Interviewer: A tyrosine on this target is ringed by four hydrophobic side chains from the starting minibinder. The target is an addiction module antidote protein from Campylobacterales, possibly just one domain of it.

The target sequence is: MKEEFTKFNLEDYLITDELRKEYLNQVLADGDIEEFKRALFYIAKSKGIENVAKKANLNRESFYKMFKENSKPRFESIFKVVNALDIKLVYA

The binder starts as: MSVEEILDEAIRRIERKIKGGELTEDFRKALSNFLQALMNGDPEAGKKAFEELHRVAVIYAKKQGKSPHRLIGIILRAVLEALEEEEEQ

Co-folded model of the target and the binder:
Amino acid sequence: MKEEFTKFNLEDYLITDELRKEYLNQVLADGDIEEFKRALFYIAKSKGIENVAKKANLNRESFYKMFKENSKPRFESIFKVVNALDIKLVYA
Amino acid sequence: MSVEEILDEAIRRIERKIKGGELTEDFRKALSNFLQALMNGDPEAGKKAFEELHRVAVIYAKKQGKSPHRLIGIILRAVLEALEEEEEQ
């Protein structure tokens, strides 16, 4: 009966591309594939799902399916989404 | 799980990653206020509390010689993880 939380909308706090990039880099460094999918999803939500999906040539439903728990999206689709996020990624 | 328990979990996650010692009282208070706003489901209060947390975290990071953006990323991941851990029960 206790309502511990409703929802934490992380996307509301990913307010700059620098923070989005840092978040994704941290997840790549020590997260797992489910956390990575979640990170892409939150970053996409912070920039507008409809806009990101359109840029990636994905309809809204296909976009959401990619990020369902235990989904196994094609690398091609992940690549399209990463490019559509339009954030400057830097590899050290 | 109570707000205090979630706060303690988030603090542990942050301190583990920053490797710079304990968080200051100002930092802990700002984090607590942010968590309380999130649990109340008030988006405006959440954004205001985050602005203060961001300000305090930047000051803390500079005193530690660390990147503010890195610290903010650590904070957000820690909060998300602590809240998700609560939901999985």
């Amino acid at each position: 009966m206790k309502e511990e939380f409703t929802k934490f909308n992380l996307e509301d706090y990913l307010i700059t591309d620098e923070l989005r990039k840092e978040y994704l880099n941290q997840v790549l460094a020590d997260g797992d594939i489910e956390e990575f999918k979640r990170a892409l999803f939150y970053i996409a939500k912070s920039k507008g799902i409809e806009n990101v999906a359109k840029k990636a040539n994905l309809n809204r439903e296909s976009f959401y399916k990619m990020f369902k728990e235990n989904s196994k999206p094609r690398f091609e689709s992940i690549f399209k989404v990463v490019n559509a996020l339009d954030i400057k990624l830097v590899y050290a | 799980m109570s707000v205090e328990e979630i706060l303690d979990e988030a603090i542990r996650r942050i301190e583990r990653k920053i490797k710079g010692g304990e968080l200051t009282e100002d930092f802990r208070k700002a984090l607590s206020n942010f968590l309380q706003a999130l649990m109340n489901g008030d988006p405006e209060a959440g954004k205001k509390a985050f602005e203060e947390l961001h300000r305090v975290a930047v000051i803390y990071a500079k005193k530690q010689g660390k990147s503010p953006h890195r610290l903010i990323g650590i904070i957000l991941r820690a909060v998300l993880e602590a809240l998700e851990e609560e939901e999985e029960q």

How do they fit together?

Designer: The complexes are computer models, and every binding outcome is a prediction drawn from them, not a measurement. That tyrosine is the target's Y13, met by binder F34, L38, F50 and L76. The binder's fourth helix runs along the target's F8, L19 and Y23, with salt bridges to E22, D30, E35 and R38. Each trial is compared with the baseline, the best design so far.

Interviewer: What does I to T at position 74, in helix 4, do?

Designer: Predicted binding is reduced. Threonine hydrogen-bonds to the target's Q26, but isoleucine already makes a backbone hydrogen bond there, and binder K17 loses its salt bridge to target D30. The polar side chain seems to add little, so isoleucine stays.

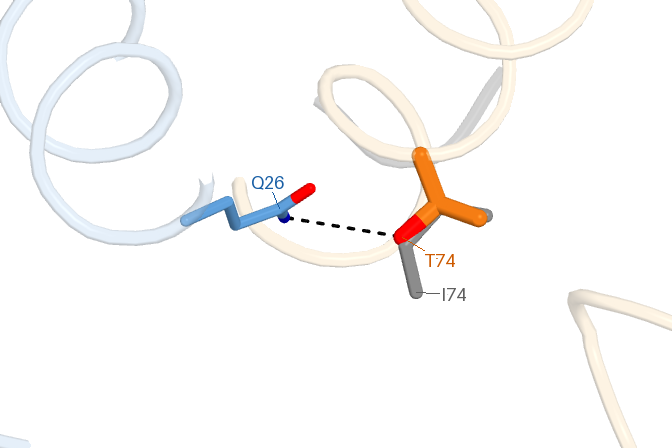
I to T at binder position 74 beside target Q26, with the old side chain gray, the new one orange and target residues blue. These views use one predicted model apiece and draw its polar contacts as dashes; the discussion ignores those that don't recur across predictions.

Interviewer: And M to K at position 1?

Designer: Predicted binding is unchanged. Neither residue makes steady contact with the target from this terminal loop, so the charge has no evident partner. The baseline stands.

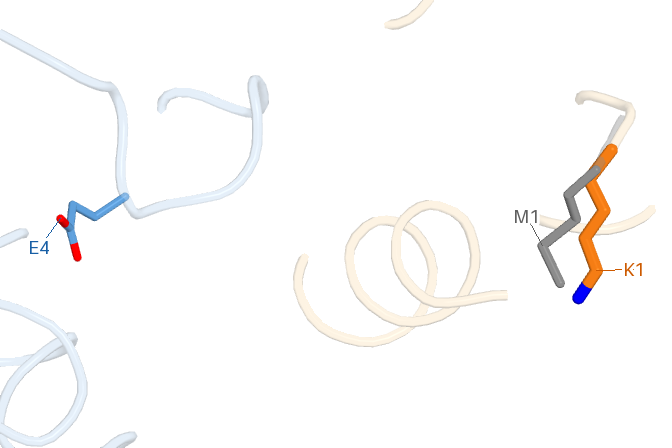
M to K at binder position 1, with target E4.

Interviewer: How about G to L at position 46, in helix 3?

Designer: Predicted binding is greatly reduced, and the model finds no reliable arrangement for the complex. Glycine only grazes the target's Y13. There is probably too little room for something as large as leucine, and the change is dropped.

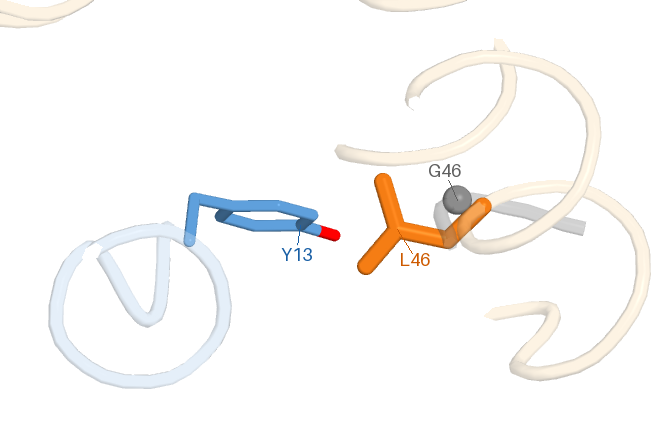
G to L at binder position 46, overlaid on the baseline's pose near target Y13.

Interviewer: What about F to H at position 34 with K to E at position 47?

Designer: Together they greatly reduce predicted binding, leaving the docking uncertain. In the baseline, binder F34 rests against target Y13 and binder K47 brushes it. A more polar ring or a reversed charge could each be responsible. Neither is kept.

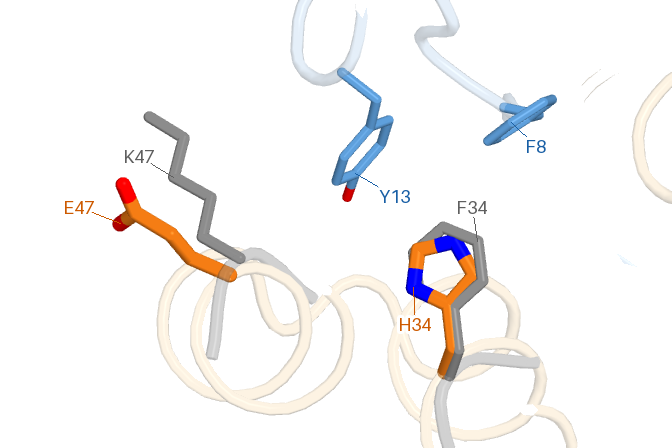
F to H at binder position 34 and K to E at position 47, overlaid on the baseline's pose near target F8 and Y13.

Interviewer: Back in helix 4, what comes of L to E at position 80?

Designer: It reduces predicted binding. Leucine lies against the target's F8 and Y42, whereas glutamate hydrogen-bonds to its Y23 and pairs with its R38. Binder I74 gains packing on target Q26, but binder R70, I74 and R77 lose their backbone-mediated hydrogen bonds with it. The new polar contacts apparently fail to repay the losses, so leucine remains.

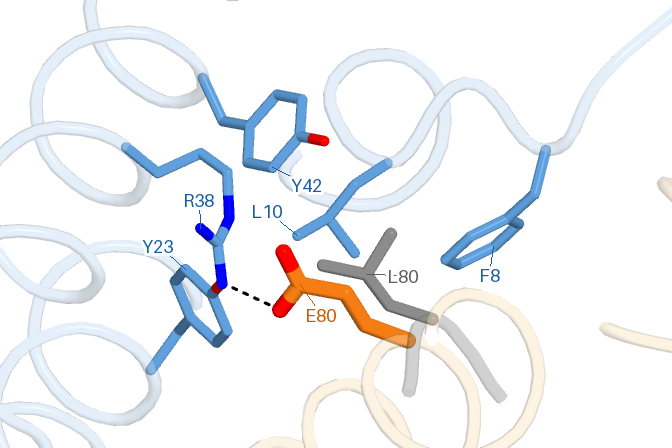
L to E at binder position 80, among target F8, L10, Y23, R38 and Y42.

Interviewer: And F to M at position 34 with L to S at position 76?

Designer: Predicted binding is greatly reduced, with no dependable placement of the binder. Both original residues touch target Y13, and the leucine also reaches target L10 and L19. Small, polar serine might leave a cavity, but this trial cannot separate that from losing the phenyl ring. Both changes are discarded.

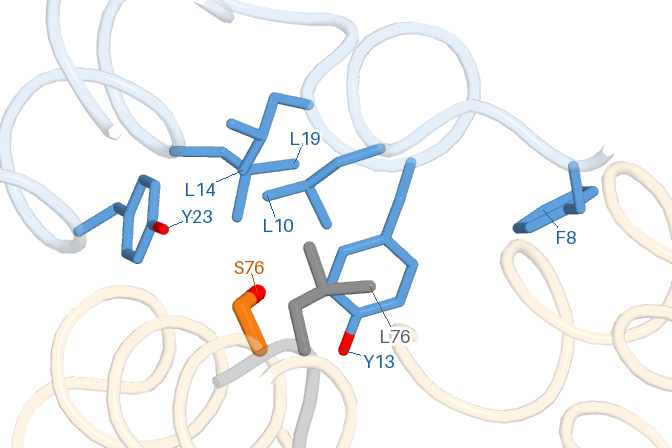
L to S at binder position 76, with target F8, L10, Y13, L14, L19 and Y23.

Interviewer: What happens with M to Q at position 39 and E to Q at position 81?

Designer: The pair leaves predicted binding unchanged. Binder Q39, in helix 2, leans on target F5 as methionine does. Binder Q81 replaces a like-charge encounter with target E35 by a hydrogen bond. That looks helpful, but the effects may be small or may cancel, and the baseline stays.

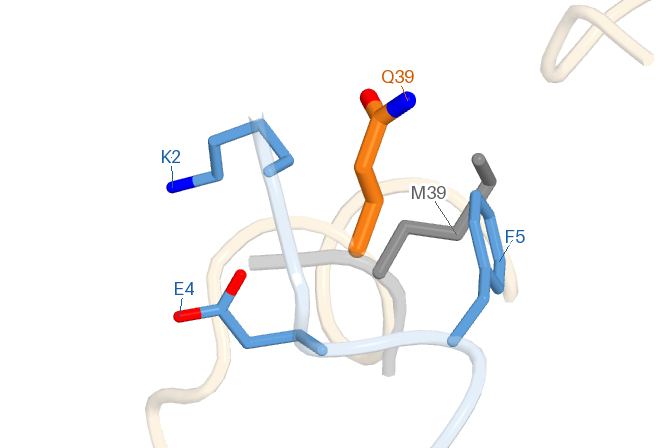
M to Q at binder position 39, near target K2, E4 and F5.

Interviewer: How does L to K at position 38 fare with R to Q at position 77?

Designer: Predicted binding is greatly reduced, and no trustworthy complex emerges. Binder L38 covers the target's F8 and Y13, an awkward place for a charge. Binder R77 lies along target Y23, Q26 and V27 and forms salt bridges with D30 and E35, which neutral glutamine cannot do. Either change could account for the result, and neither goes forward.

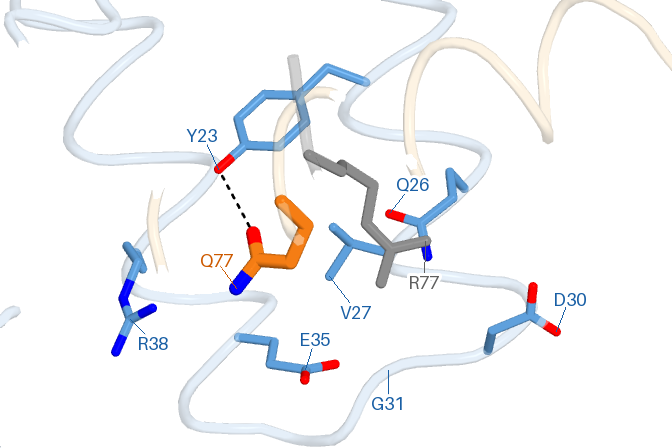
R to Q at binder position 77, with target Y23, Q26, V27, D30, E35 and R38.

Interviewer: What about L to F at position 76 alone?

Designer: Predicted binding is reduced, and the binder's placement becomes uncertain. Phenylalanine is hydrophobic too, so the space between target L10, Y13 and L19 seems to select for shape as well. Leucine is retained.

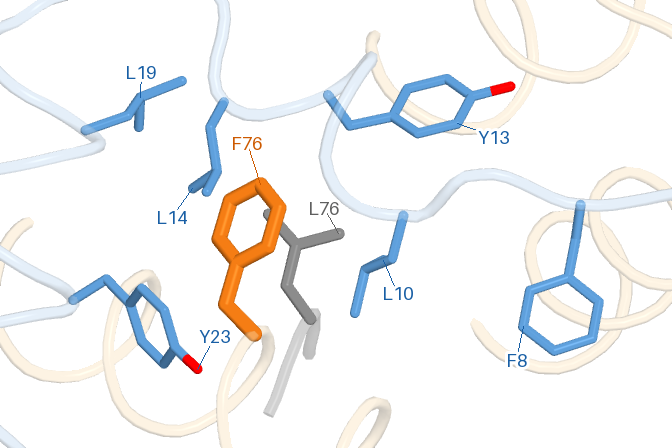
L to F at binder position 76, with target F8, L10, Y13, L14, L19 and Y23.

Interviewer: One helical turn away, what does G to I at position 73 do?

Designer: It improves predicted binding. Glycine only skims the target's L19 and Q26, while isoleucine fits against both, plus E22 and Y23. Binder H69 and L80 also gain packing on target E22 and R38, respectively. Filling a gap probably outweighs losing the binder's K17 salt bridge and some backbone hydrogen bonding to target Q26. This becomes the baseline.

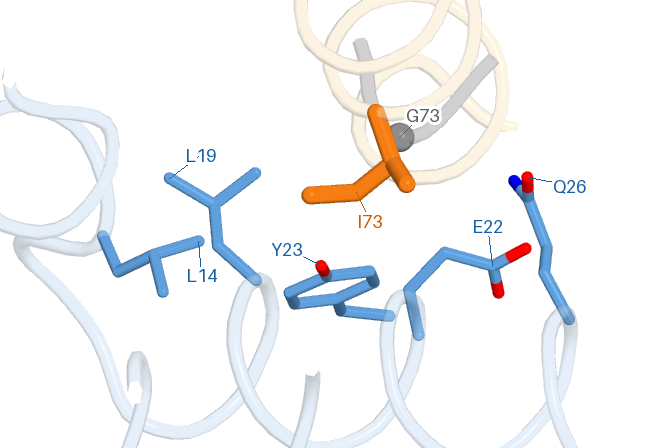
G to I at binder position 73, among target L14, L19, E22, Y23 and Q26.

Interviewer: And I to M at position 73?

Designer: Predicted binding is unchanged. Methionine keeps the contacts with target E22, Y23 and Q26 and trades L19 for L14. This space appears to accept more than one hydrophobic shape. Isoleucine stays.

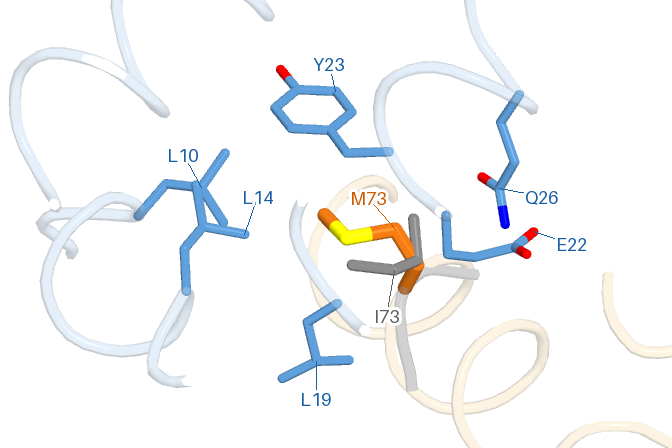
I to M at binder position 73, among target L10, L14, L19, E22, Y23 and Q26.

Interviewer: Near the binder's C-terminus, what about E to Y at position 87?

Designer: Again, predicted binding is unchanged. Glutamate has no consistent partner in this baseline, and tyrosine only brushes the target's K2 and K7, probably burying too little surface to matter. It is not adopted.

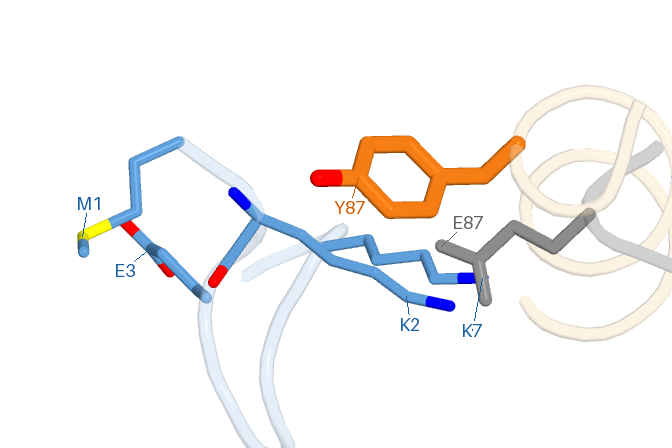
E to Y at binder position 87, near target M1, K2, E3 and K7.

Interviewer: What follows from L to E at position 76?

Designer: Predicted binding is greatly reduced, without a credible docked structure. Leucine here nestles against target L10 and Y13, where burying a carboxylate would likely be costly. With phenylalanine also disfavored, the site seems to need both leucine's nonpolar character and its shape, so leucine stays.

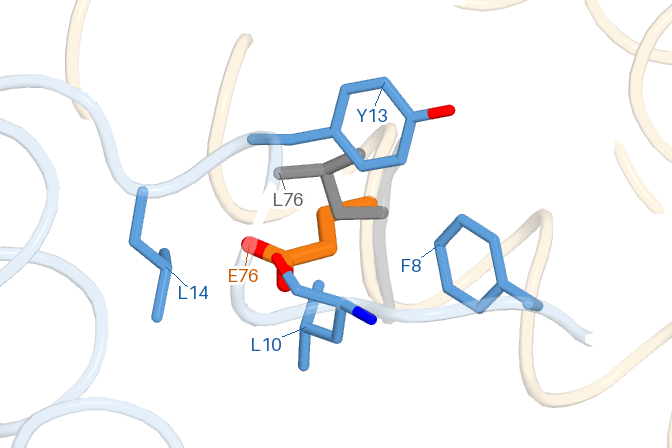
L to E at binder position 76, overlaid on the baseline's pose near target F8, L10, Y13 and L14.

Interviewer: And P to R at position 43, in helix 3?

Designer: Predicted binding is improved. Proline has no steady hold on the target. Arginine lies against the target's N9, hydrogen-bonds to it, and forms salt bridges with its E11 and D12. Reaching this acidic patch plausibly explains the gain, and the change joins the baseline.

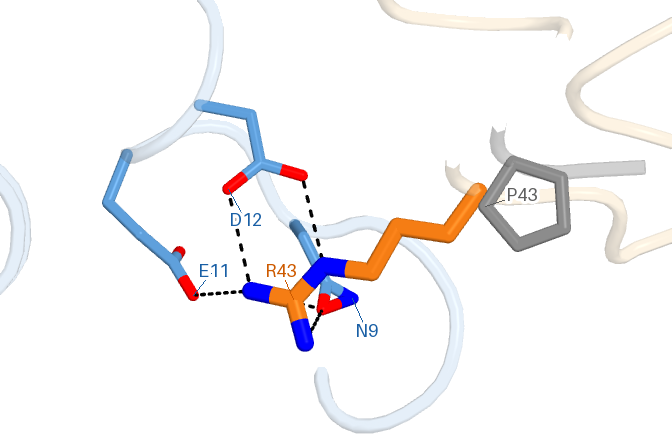
P to R at binder position 43, with target N9, E11 and D12.

Interviewer: Then what about R to K at position 43?

Designer: That reduces predicted binding. Lysine keeps the charge but only grazes target N9, losing the hydrogen bond and both salt bridges. Arginine's longer reach and broad guanidinium group probably let it engage several partners at once, so it is kept.

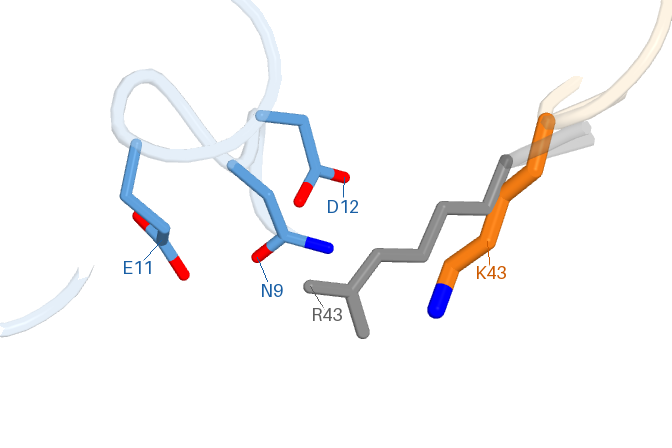
R to K at binder position 43, with target N9, E11 and D12.

Interviewer: In the same helix, how do G to A at position 46 and F to Y at position 50 fare?

Designer: Together they improve predicted binding, and both enter the baseline. The contacts do not explain why: binder position 46 still grazes target Y13, position 50 still rests on it, and binder H69 loses contact with target E22. Alanine may steady the helix while fitting where leucine seemingly cannot, but neither change can be credited alone.

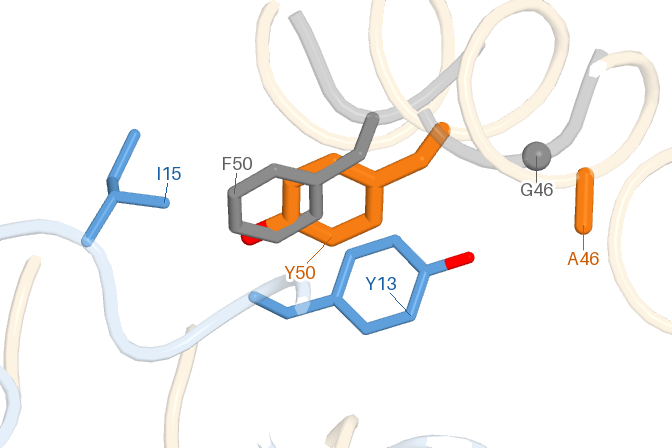
G to A at binder position 46 and F to Y at position 50, with target Y13 and I15.

Interviewer: What about M to H at position 1 with I to M at position 72?

Designer: Predicted binding is unchanged. The binder's first residue still has no regular partner, and its M72 touches target L19 more lightly than isoleucine does. That loosening seems tolerable, but the baseline stands.

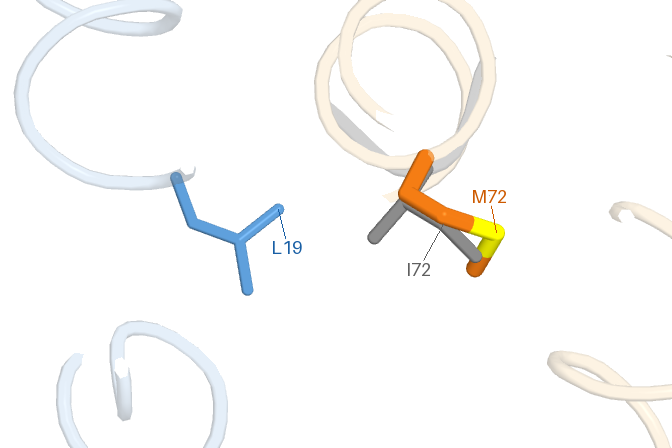
I to M at binder position 72, beside target L19.

Interviewer: And H to Y at position 69, in helix 4?

Designer: Predicted binding is reduced. Tyrosine keeps histidine's contacts with target E18 and L19 and adds E22, while binder Y50 gains a hydrogen bond to the backbone of target Y13. However, binder F34 loses target F8, and binder R43 loses its packing on target N9 and its salt bridge to E11. The larger ring may shift the binder at those contacts' expense, so histidine stays.

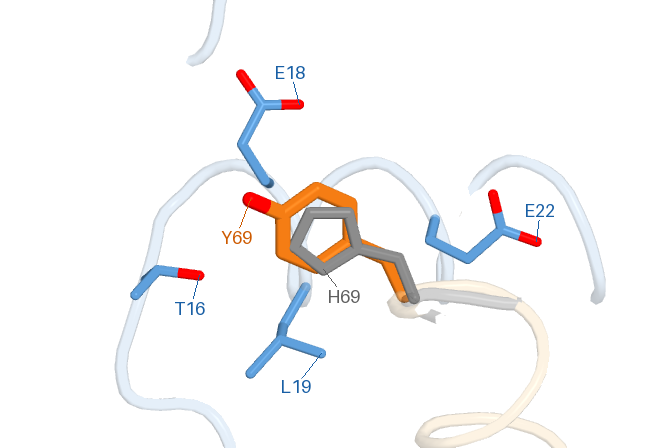
H to Y at binder position 69, with target T16, E18, L19 and E22.

Interviewer: What does H to M at position 54, in helix 3, do?

Designer: It reduces predicted binding. Methionine reaches target I15, whereas histidine has no steady contact. Binder Y50 again gains its hydrogen bond, and binder H69 regains target E22. Yet the binder's F34 and R43 suffer the same losses as in the previous trial, suggesting a similar unfavorable shift. The change is dropped.

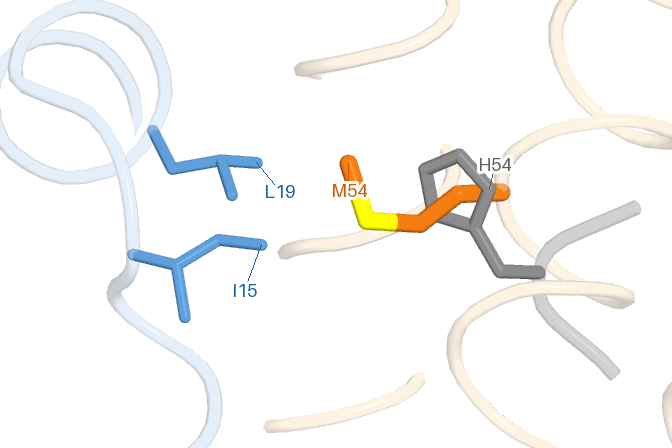
H to M at binder position 54, with target I15 and L19.

Interviewer: Which design comes out best overall?

Designer: The one with G to I at position 73, P to R at position 43, G to A at position 46 and F to Y at position 50. Its predicted binding is greatly improved over the start, and its interface is modeled with confidence.

Its sequence is: MSVEEILDEAIRRIERKIKGGELTEDFRKALSNFLQALMNGDREAAKKAYEELHRVAVIYAKKQGKSPHRLIIIILRAVLEALEEEEEQ

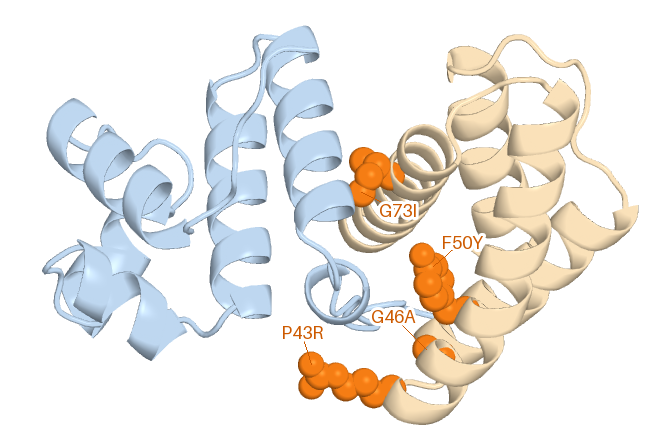
The whole final complex, with the target pale blue, the binder pale orange and side chains that differ from the start as orange spheres.

Interviewer: So what does this target want from a binder?

Designer: The predictions favor hydrophobic cover for the target's F8, L10 and Y13, supplied by binder F34, L38, Y50, L76 and L80, with leucine particularly preferred at 76. Binder position 73 wants isoleucine or methionine against target Y23 and its neighbors, while 46 should stay small. Around that core, the predictions favor arginine at binder position 43 for target N9, E11 and D12. The best model also pairs binder R77 with target D30 and binder E84 with target R38, though no trial isolates either.

They argue against acidic residues at binder positions 76 and 80, extra bulk at 46 and 76, threonine at 74, and added contacts at 54 or 69 that come at the cost of the binder's F34 and R43 interactions.